Designing a minibinder against a mycobacterial glyoxalase

The target is a glyoxalase from Mycobacterium sp. Root135, or possibly one domain of it.

Target sequence: MTDQLITSIQCVAVPVADQDRTKALFEEIGFTTTMDTELQPGFRWIELAAPAGHASIVEVLTGQELPTGVDTGIRLLTRDPRPATRDARAALAAKGLDVGEHLGWESVPLMFSFRDFDGNRLYVSQHG

Starting binder, 85 residues: LSKKEREEIEEKEVKKLRKKFEKKYEKTLNAVKKGKSDKIFNKLLSKLEKSYQKTAKKYPNNYETLDFFRQAIMALKKLYKKAKA

In silico complex, binder last:
């Protein structure tokens, strides 16, 4: 039994201009809204749990100190087979999002990146 | 040059860099599959890492390409570690 100082990542924040639009996007690709509440006037907290329940995305309204269009580094996983990753790309492209090329070589998971509605870059990878 | 023109030139050059990186990746992967020595693997991996570093220095905002190169290098390291266990 190991005492760990940090046990997990609860959430990562994504800066957005339109919280409802991005909420709908994440719900459509498999996330579940676990919180959507105004914590104080002008501050709406939207928490979207990943399908596996390990970590959440939190949408925050963009501002001076949280600009949009960033490379978030967030890496989302699809199911193991390569067609699942291709289906995810097709679904995101069908939403009109800027999706990158499929990238994958032998023994490297198939992956791509996309920009959300605010230009933030996220990554999607085949579950390895 | 305009911003758009610079982005188009970068994209073309980055695609060429990805093809060159892929050839080195394939050579390194084949070395792992054939059970080549630590010395051979480390030499081939060092060439990949140098190619990544040159790309990162010249195109630091090409996040997708840099991320993919990192993922490929990590995949080779994991495969090599398993092959030597």

The target's site combines a loop stretch from E101 to P109, including L103, W105, E106 and V108, with the strand residues R75, M111, S113, R115 and Y123, and D71 on another loop. The binder's first helix (positions 18 to 33 at the interface) lies along the loop stretch, while its third (positions 63 to 75) meets both loops and strands.

All structures and binding outcomes here are computed estimates, untested by experiment. Each candidate is made from the running best and compared with it, and its replacements carry forward only if it wins. Residues below belong to the binder unless marked as the target's.

1. Problem: Is the E22R, Y63L candidate predicted to bind worse than the starting design? Solution: No, better, and it becomes the running best. R22 still rests against target W105 but loses the glutamate's hydrogen bond, L63 keeps the contact with target D71, and F68 now reaches target V108. These small shifts do not reveal which replacement helps.

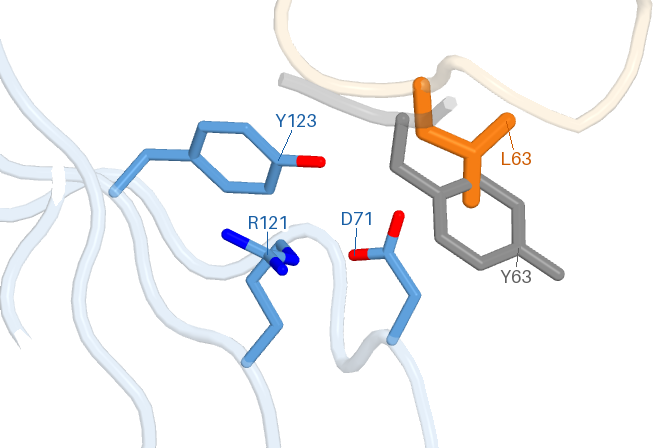
Y63L beside target D71, R121 and Y123, with the old side chain gray, the new one orange and target residues blue. Each close-up shows one of several predicted models, with close polar atoms joined by dashes; a bond that most other predictions lack is treated as absent in the text.

2. Problem: Are Q71H and A72S likely to hurt the interaction? Solution: Yes, they are predicted to hurt it. H71 keeps glutamine's contacts and adds a hydrogen bond to target R75, but A75 leaves target V108. S72 still meets target W105, where a hydroxyl may suit the aromatic ring less than alanine's methyl does.

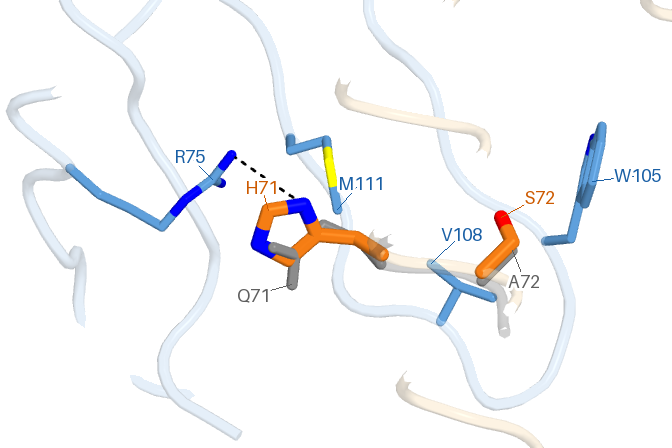
Q71H and A72S with target R75, W105, V108 and M111.

3. Problem: Comment on whether K43F, E64S and A72S favor or disfavor binding. Solution: They disfavor it in the model. Position 43, on the second helix, makes no lasting target contact either way. The shorter S64 gives up target L103 while hydrogen bonding to target S113 and R121. Serine again sits against target W105, a possible shared cause with the previous loss.

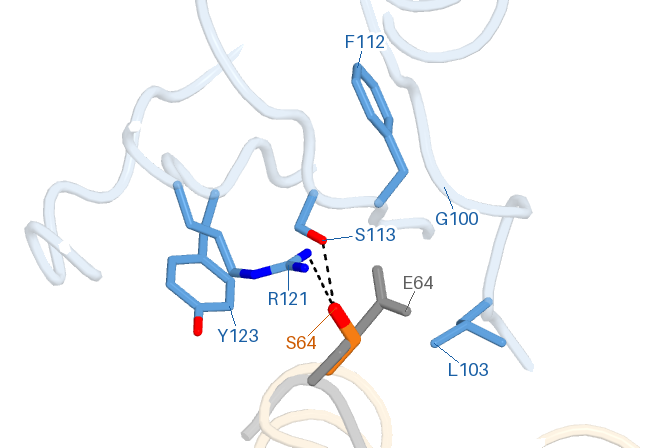
E64S among target L103, S113, R121 and Y123.

4. Problem: Would you expect L29D and Q71F to destabilize the complex? Solution: Yes, the predicted loss is large. L29 previously lay against target E106, and Q71 against target R75 and M111. The candidate cannot be placed reliably, so repulsion between D29 and target E106 is only a plausible explanation.

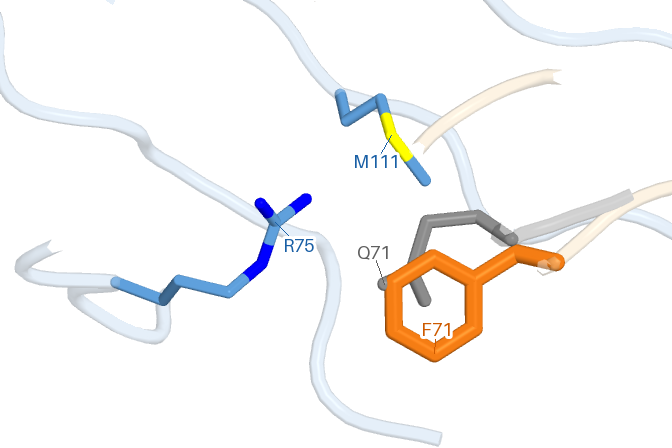
Q71F near target R75 and M111.

5. Problem: Say we introduce S51A, Q71H and A72S. Gain, loss or no real change? Solution: A predicted loss. Position 51, on the second helix, stays outside the interface. H71 keeps target M111 but loses target R75, and S72 remains against target W105. A new salt bridge from K15 to target E101 apparently does not compensate.

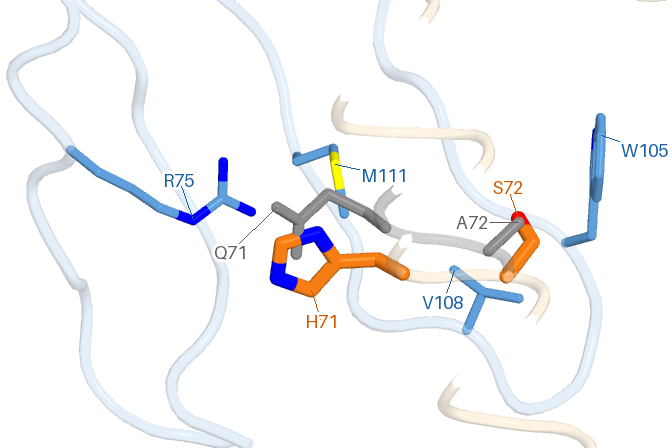
Q71H and A72S beside target R75, W105, V108 and M111.

6. Problem: What would you expect E64Q and D67I to do to binding strength, if anything? Solution: They are predicted to weaken it greatly, leaving no dependable bound arrangement. E64 had hydrogen bonded to target S113, and D67 had formed a salt bridge with target R75. Both charges disappear, and isoleucine offers the arginine no polar partner.

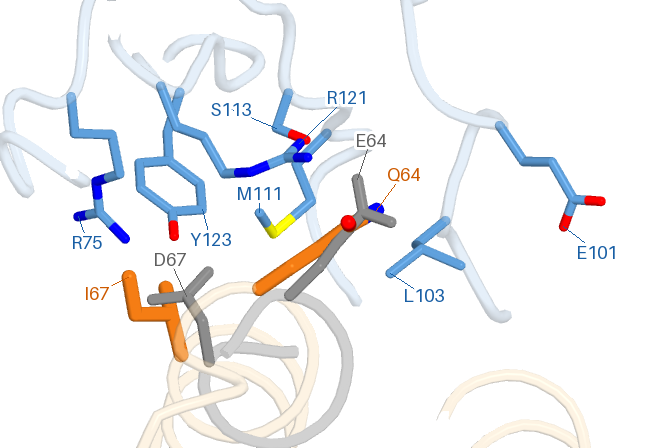
E64Q and D67I with target R75, L103, S113 and Y123.

7. Problem: Is the R22K, Q71Y candidate worse at binding than the running best? Solution: Yes, it is computed to be worse. K22 preserves the contact with target W105. Y71 adds a hydrogen bond to target R75, yet A75 loses target V108, perhaps because the bulky ring shifts the third helix.

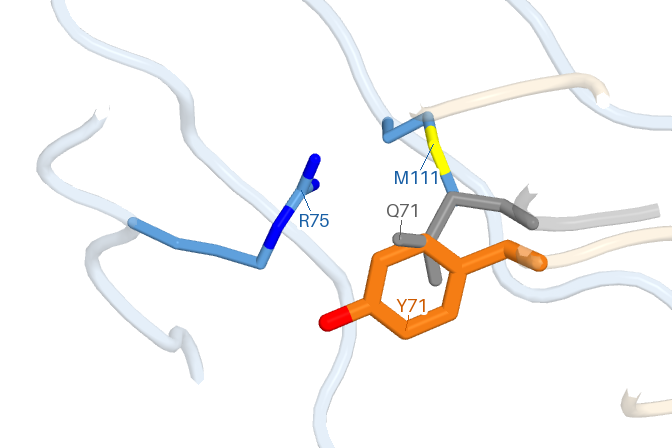
Q71Y beside target R75 and M111.

8. Problem: Could you say whether K15H, R22Q and D67Q are likely to hurt the interaction? Solution: Yes, the model suggests they do. Position 15, on the first helix, has no stable target partner before or after, and Q22 gains a hydrogen bond to target W105. Neutral Q67, however, only grazes target R75 and leaves target Y123, making the lost salt bridge a likely cost.

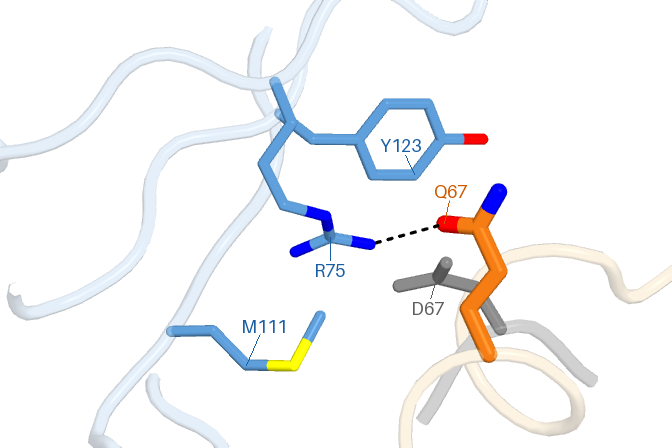
D67Q with target R75, M111 and Y123.

9. Problem: Do K15H, K33R and A72Q favor or disfavor binding? Solution: They strongly disfavor predicted binding, and the new contacts are uncertain. Arginine could in principle preserve K33's salt bridge to target E106. Suspicion falls more on glutamine, which may not fit the space A72 occupied against target W105.

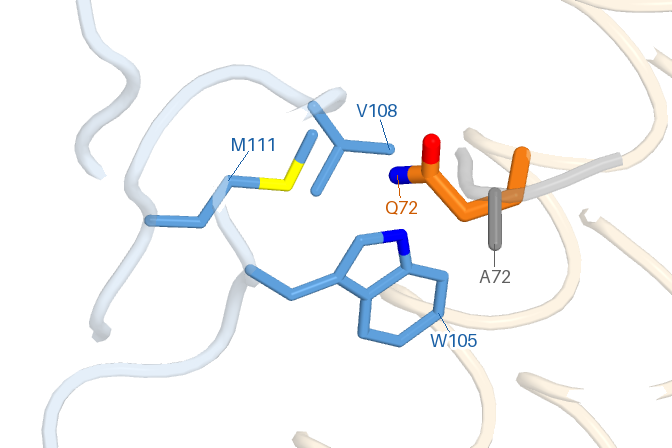
A72Q near target W105, V108 and M111.

10. Problem: Would you expect F68Y and A72G to destabilize the complex? Solution: Yes, severely, according to the prediction. Y68 gains a backbone hydrogen bond with target W105 but loses target V108 and M111, while G72 scarcely reaches target W105. Y25, Q71 and A75 also lose packing. Adding a hydroxyl and removing a methyl probably loosens this nonpolar cluster.

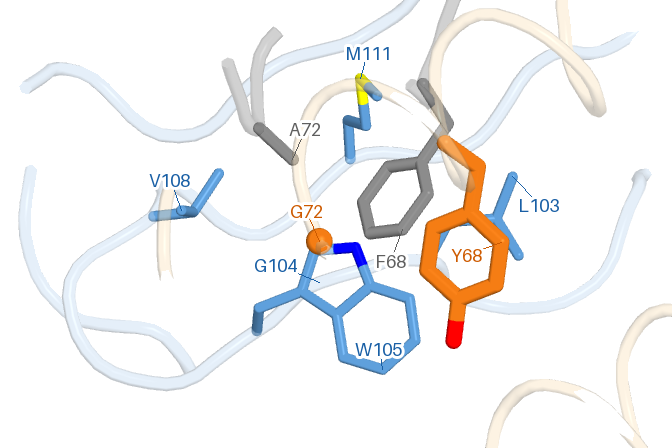
F68Y and A72G among target L103, W105, V108 and M111.

11. Problem: Suppose we build in D67Q and A75L. Gain, loss or no real change? Solution: A large predicted loss, with no trustworthy placement. Glutamine removes the charge that paired with target R75, and leucine may crowd target V108, which the small A75 already touched.

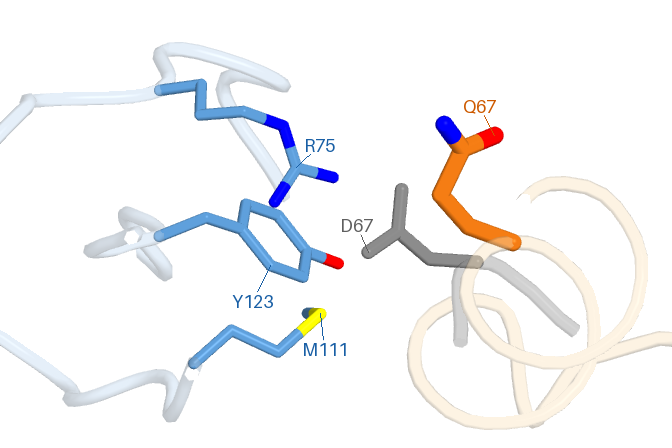
D67Q near target R75, M111 and Y123.

12. Problem: What should L29F and D67W do to the strength of binding? Solution: They are expected to weaken it. W67 lies against target G73 and R75 but cannot replace aspartate's salt bridge. F29 still touches target E106, while K33 loses its salt bridge to that residue. Aromatic bulk seems a poor exchange for these charge pairs.

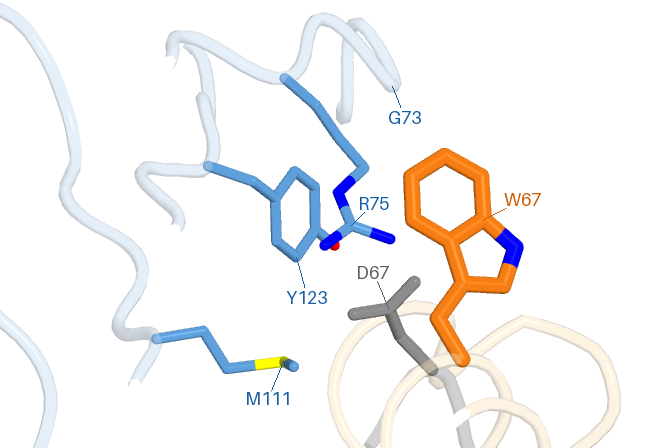
D67W with target G73, R75, M111 and Y123.

13. Problem: Is the F21I, D67L, F68D candidate worse at binding than the running best? Solution: Yes, far worse in the prediction, which finds no convincing bound position. The replacements remove F21's ring from target W105 and the acidic partner of target R75. They also put a charge where F68 met target L103, W105 and M111, probably a costly place to bury one.

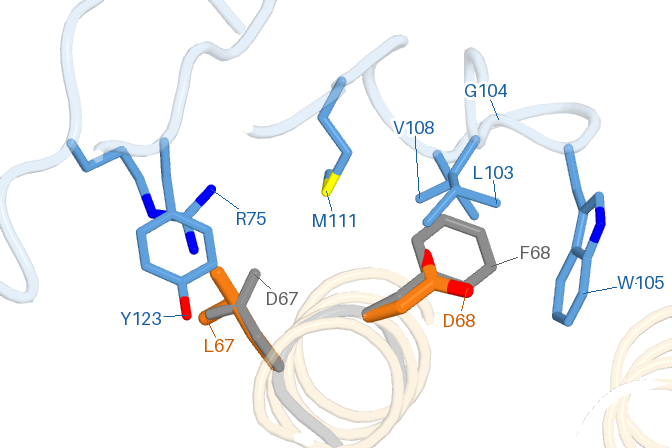
F68D and D67L, laid onto the earlier design's pose, with target R75, L103, W105 and M111.

14. Problem: Are K33L and A75E likely to harm the interaction? Solution: Yes, the computed harm is large. Without a reliable complex, the reasons are inferred: leucine cannot keep K33's salt bridge to target E106, and glutamate brings bulk and charge to where alanine met the nonpolar target V108.

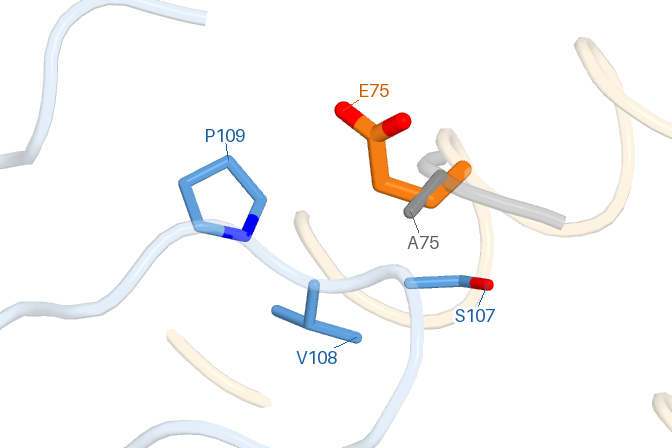
A75E beside target S107, V108 and P109.

15. Problem: Comment on whether E64S, F68L and Q71H favor or disfavor binding. Solution: They favor predicted binding, and all three enter the running best. S64 loses the hydrogen bonds to target S113, the smaller L68 retains target L103 and W105, and H71 trades target R75 for target P109 while keeping target M111. A75 leaves target V108, but R18, L63 and F69 gain target L103, Y123 and W105, respectively. E64S and Q71H lost earlier alongside A72S, so their value may depend on their neighbors, with leucine perhaps letting the helix settle differently.

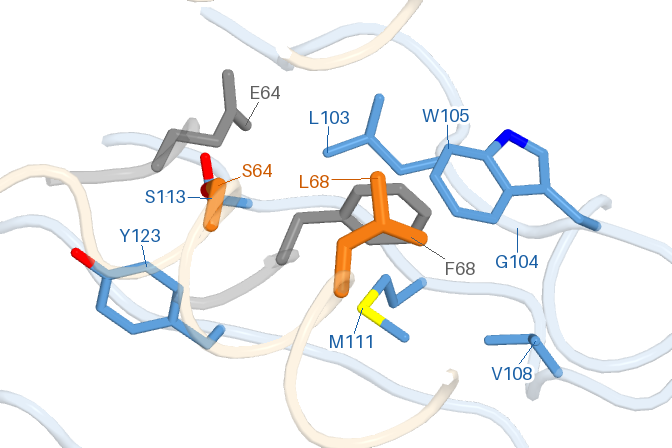
F68L and E64S among target L103, W105, M111 and S113.

16. Problem: Would you expect L63N and M74Q to destabilize the complex? Solution: No, it is predicted to be stabilized, and both carry forward. N63 keeps leucine's packing against target Y123 and adds hydrogen bonds to target D71 and Y123, polar partners suited to an amide. Position 74 makes no persistent target contact, so N63 is the likelier contributor, though it is not tested alone.

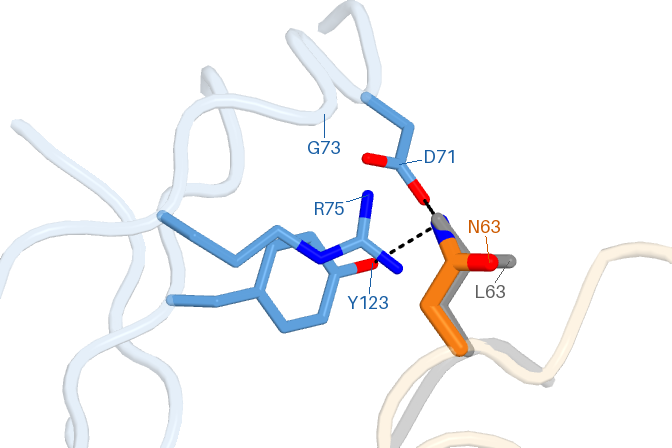
L63N with target D71, G73, R75 and Y123.

17. Problem: Say we introduce N63S, L68I and F69Y. Gain, loss or no real change? Solution: A large computed loss, with the binder's position unresolved. Serine may be too short for N63's hydrogen bonds. Isoleucine branches nearer the backbone and may fit poorly where L68 met target L103, W105 and M111, while Y69 adds a hydroxyl to a ring that touched target W105.

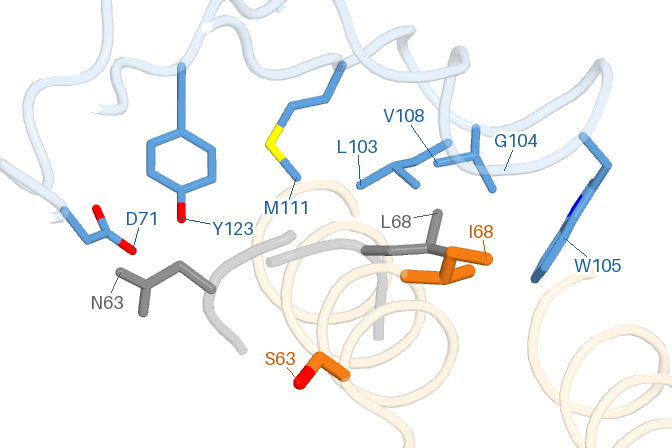
L68I and N63S near target D71, L103, W105 and Y123.

18. Problem: What would you expect L68Q and H71Y to do to binding? Solution: The prediction is much weaker binding. Q68 keeps target L103 and W105 but loses target M111, Y71 loses target P109, and R18's salt bridge to target E101 breaks. A polar amide probably suits this greasy patch less than leucine does.

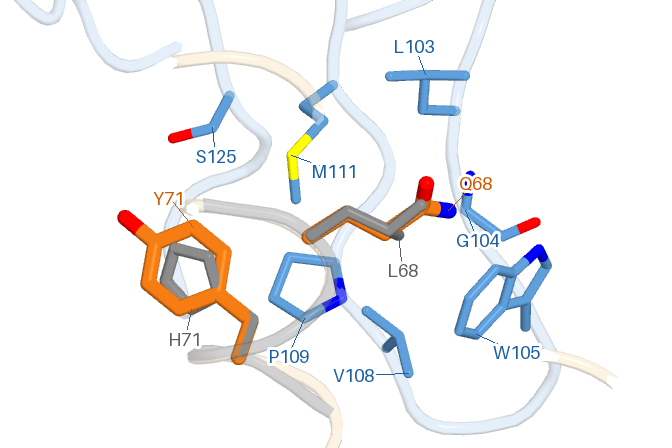
L68Q and H71Y among target L103, W105, P109 and M111.

19. Problem: Is the F21M, Y25R, L29E candidate worse at binding than the running best? Solution: Yes, it is predicted to be far worse, and no clear binding arrangement emerges. F21 and Y25 had both pressed against target W105, with Y25 also hydrogen bonding to the backbone of target E106. Both rings are removed, and E29 may repel target E106.

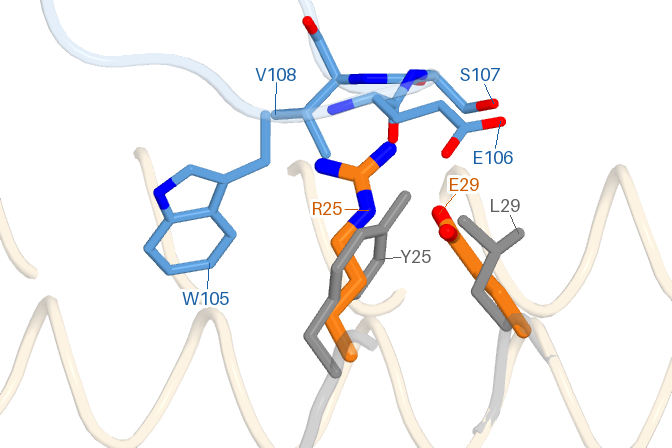
Y25R and L29E, laid onto the earlier design's pose, with target W105, E106, S107 and V108.

The overall best is candidate 16, predicted to bind far better than the start, with a confidently modeled interface. Relative to the start, it carries E22R, Y63N, E64S, F68L, Q71H and M74Q.

Final sequence: LSKKEREEIEEKEVKKLRKKFRKKYEKTLNAVKKGKSDKIFNKLLSKLEKSYQKTAKKYPNNNSTLDLFRHAIQALKKLYKKAKA

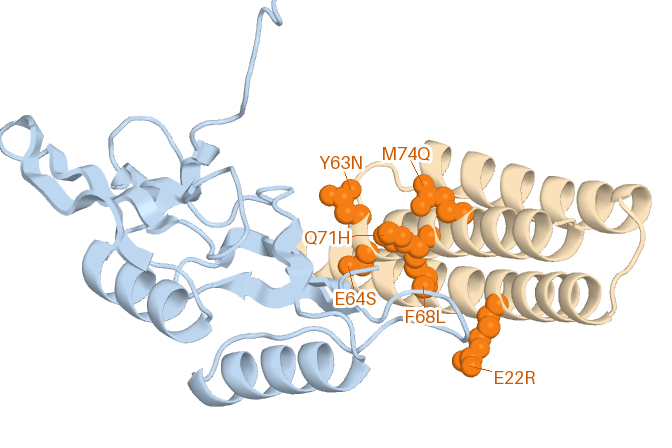
The final complex, with the target pale blue, the binder pale orange and side chains that differ from the start as orange spheres.

What does this target want from a binder? Because replacements always come in groups, preferences at single positions are inferences. The predictions favor surrounding target W105 with mostly nonpolar surface: aromatic rings at binder positions 21, 25 and 69, leucine at 68 and alanine at 72, with R22 alongside. Histidine at 71, against target P109 and M111, is favored in company with L68 and a small S64.

Around that center, the predictions favor matched polar partners: R18 for target E101, K33 for target E106, D67 for target R75, and N63 for target D71 and Y123. The final model also pairs E7 with target R115, while tolerating E11 near target E101 and R70 near target R75. Every candidate that replaces D67 fares worse.

The predictions argue against acidic residues at 29, polar side chains at 68, large aromatic rings at 71, and departures from alanine at 72 or 75. An added hydrogen bond generally fails to bring a predicted gain when packing or a salt bridge is lost with it.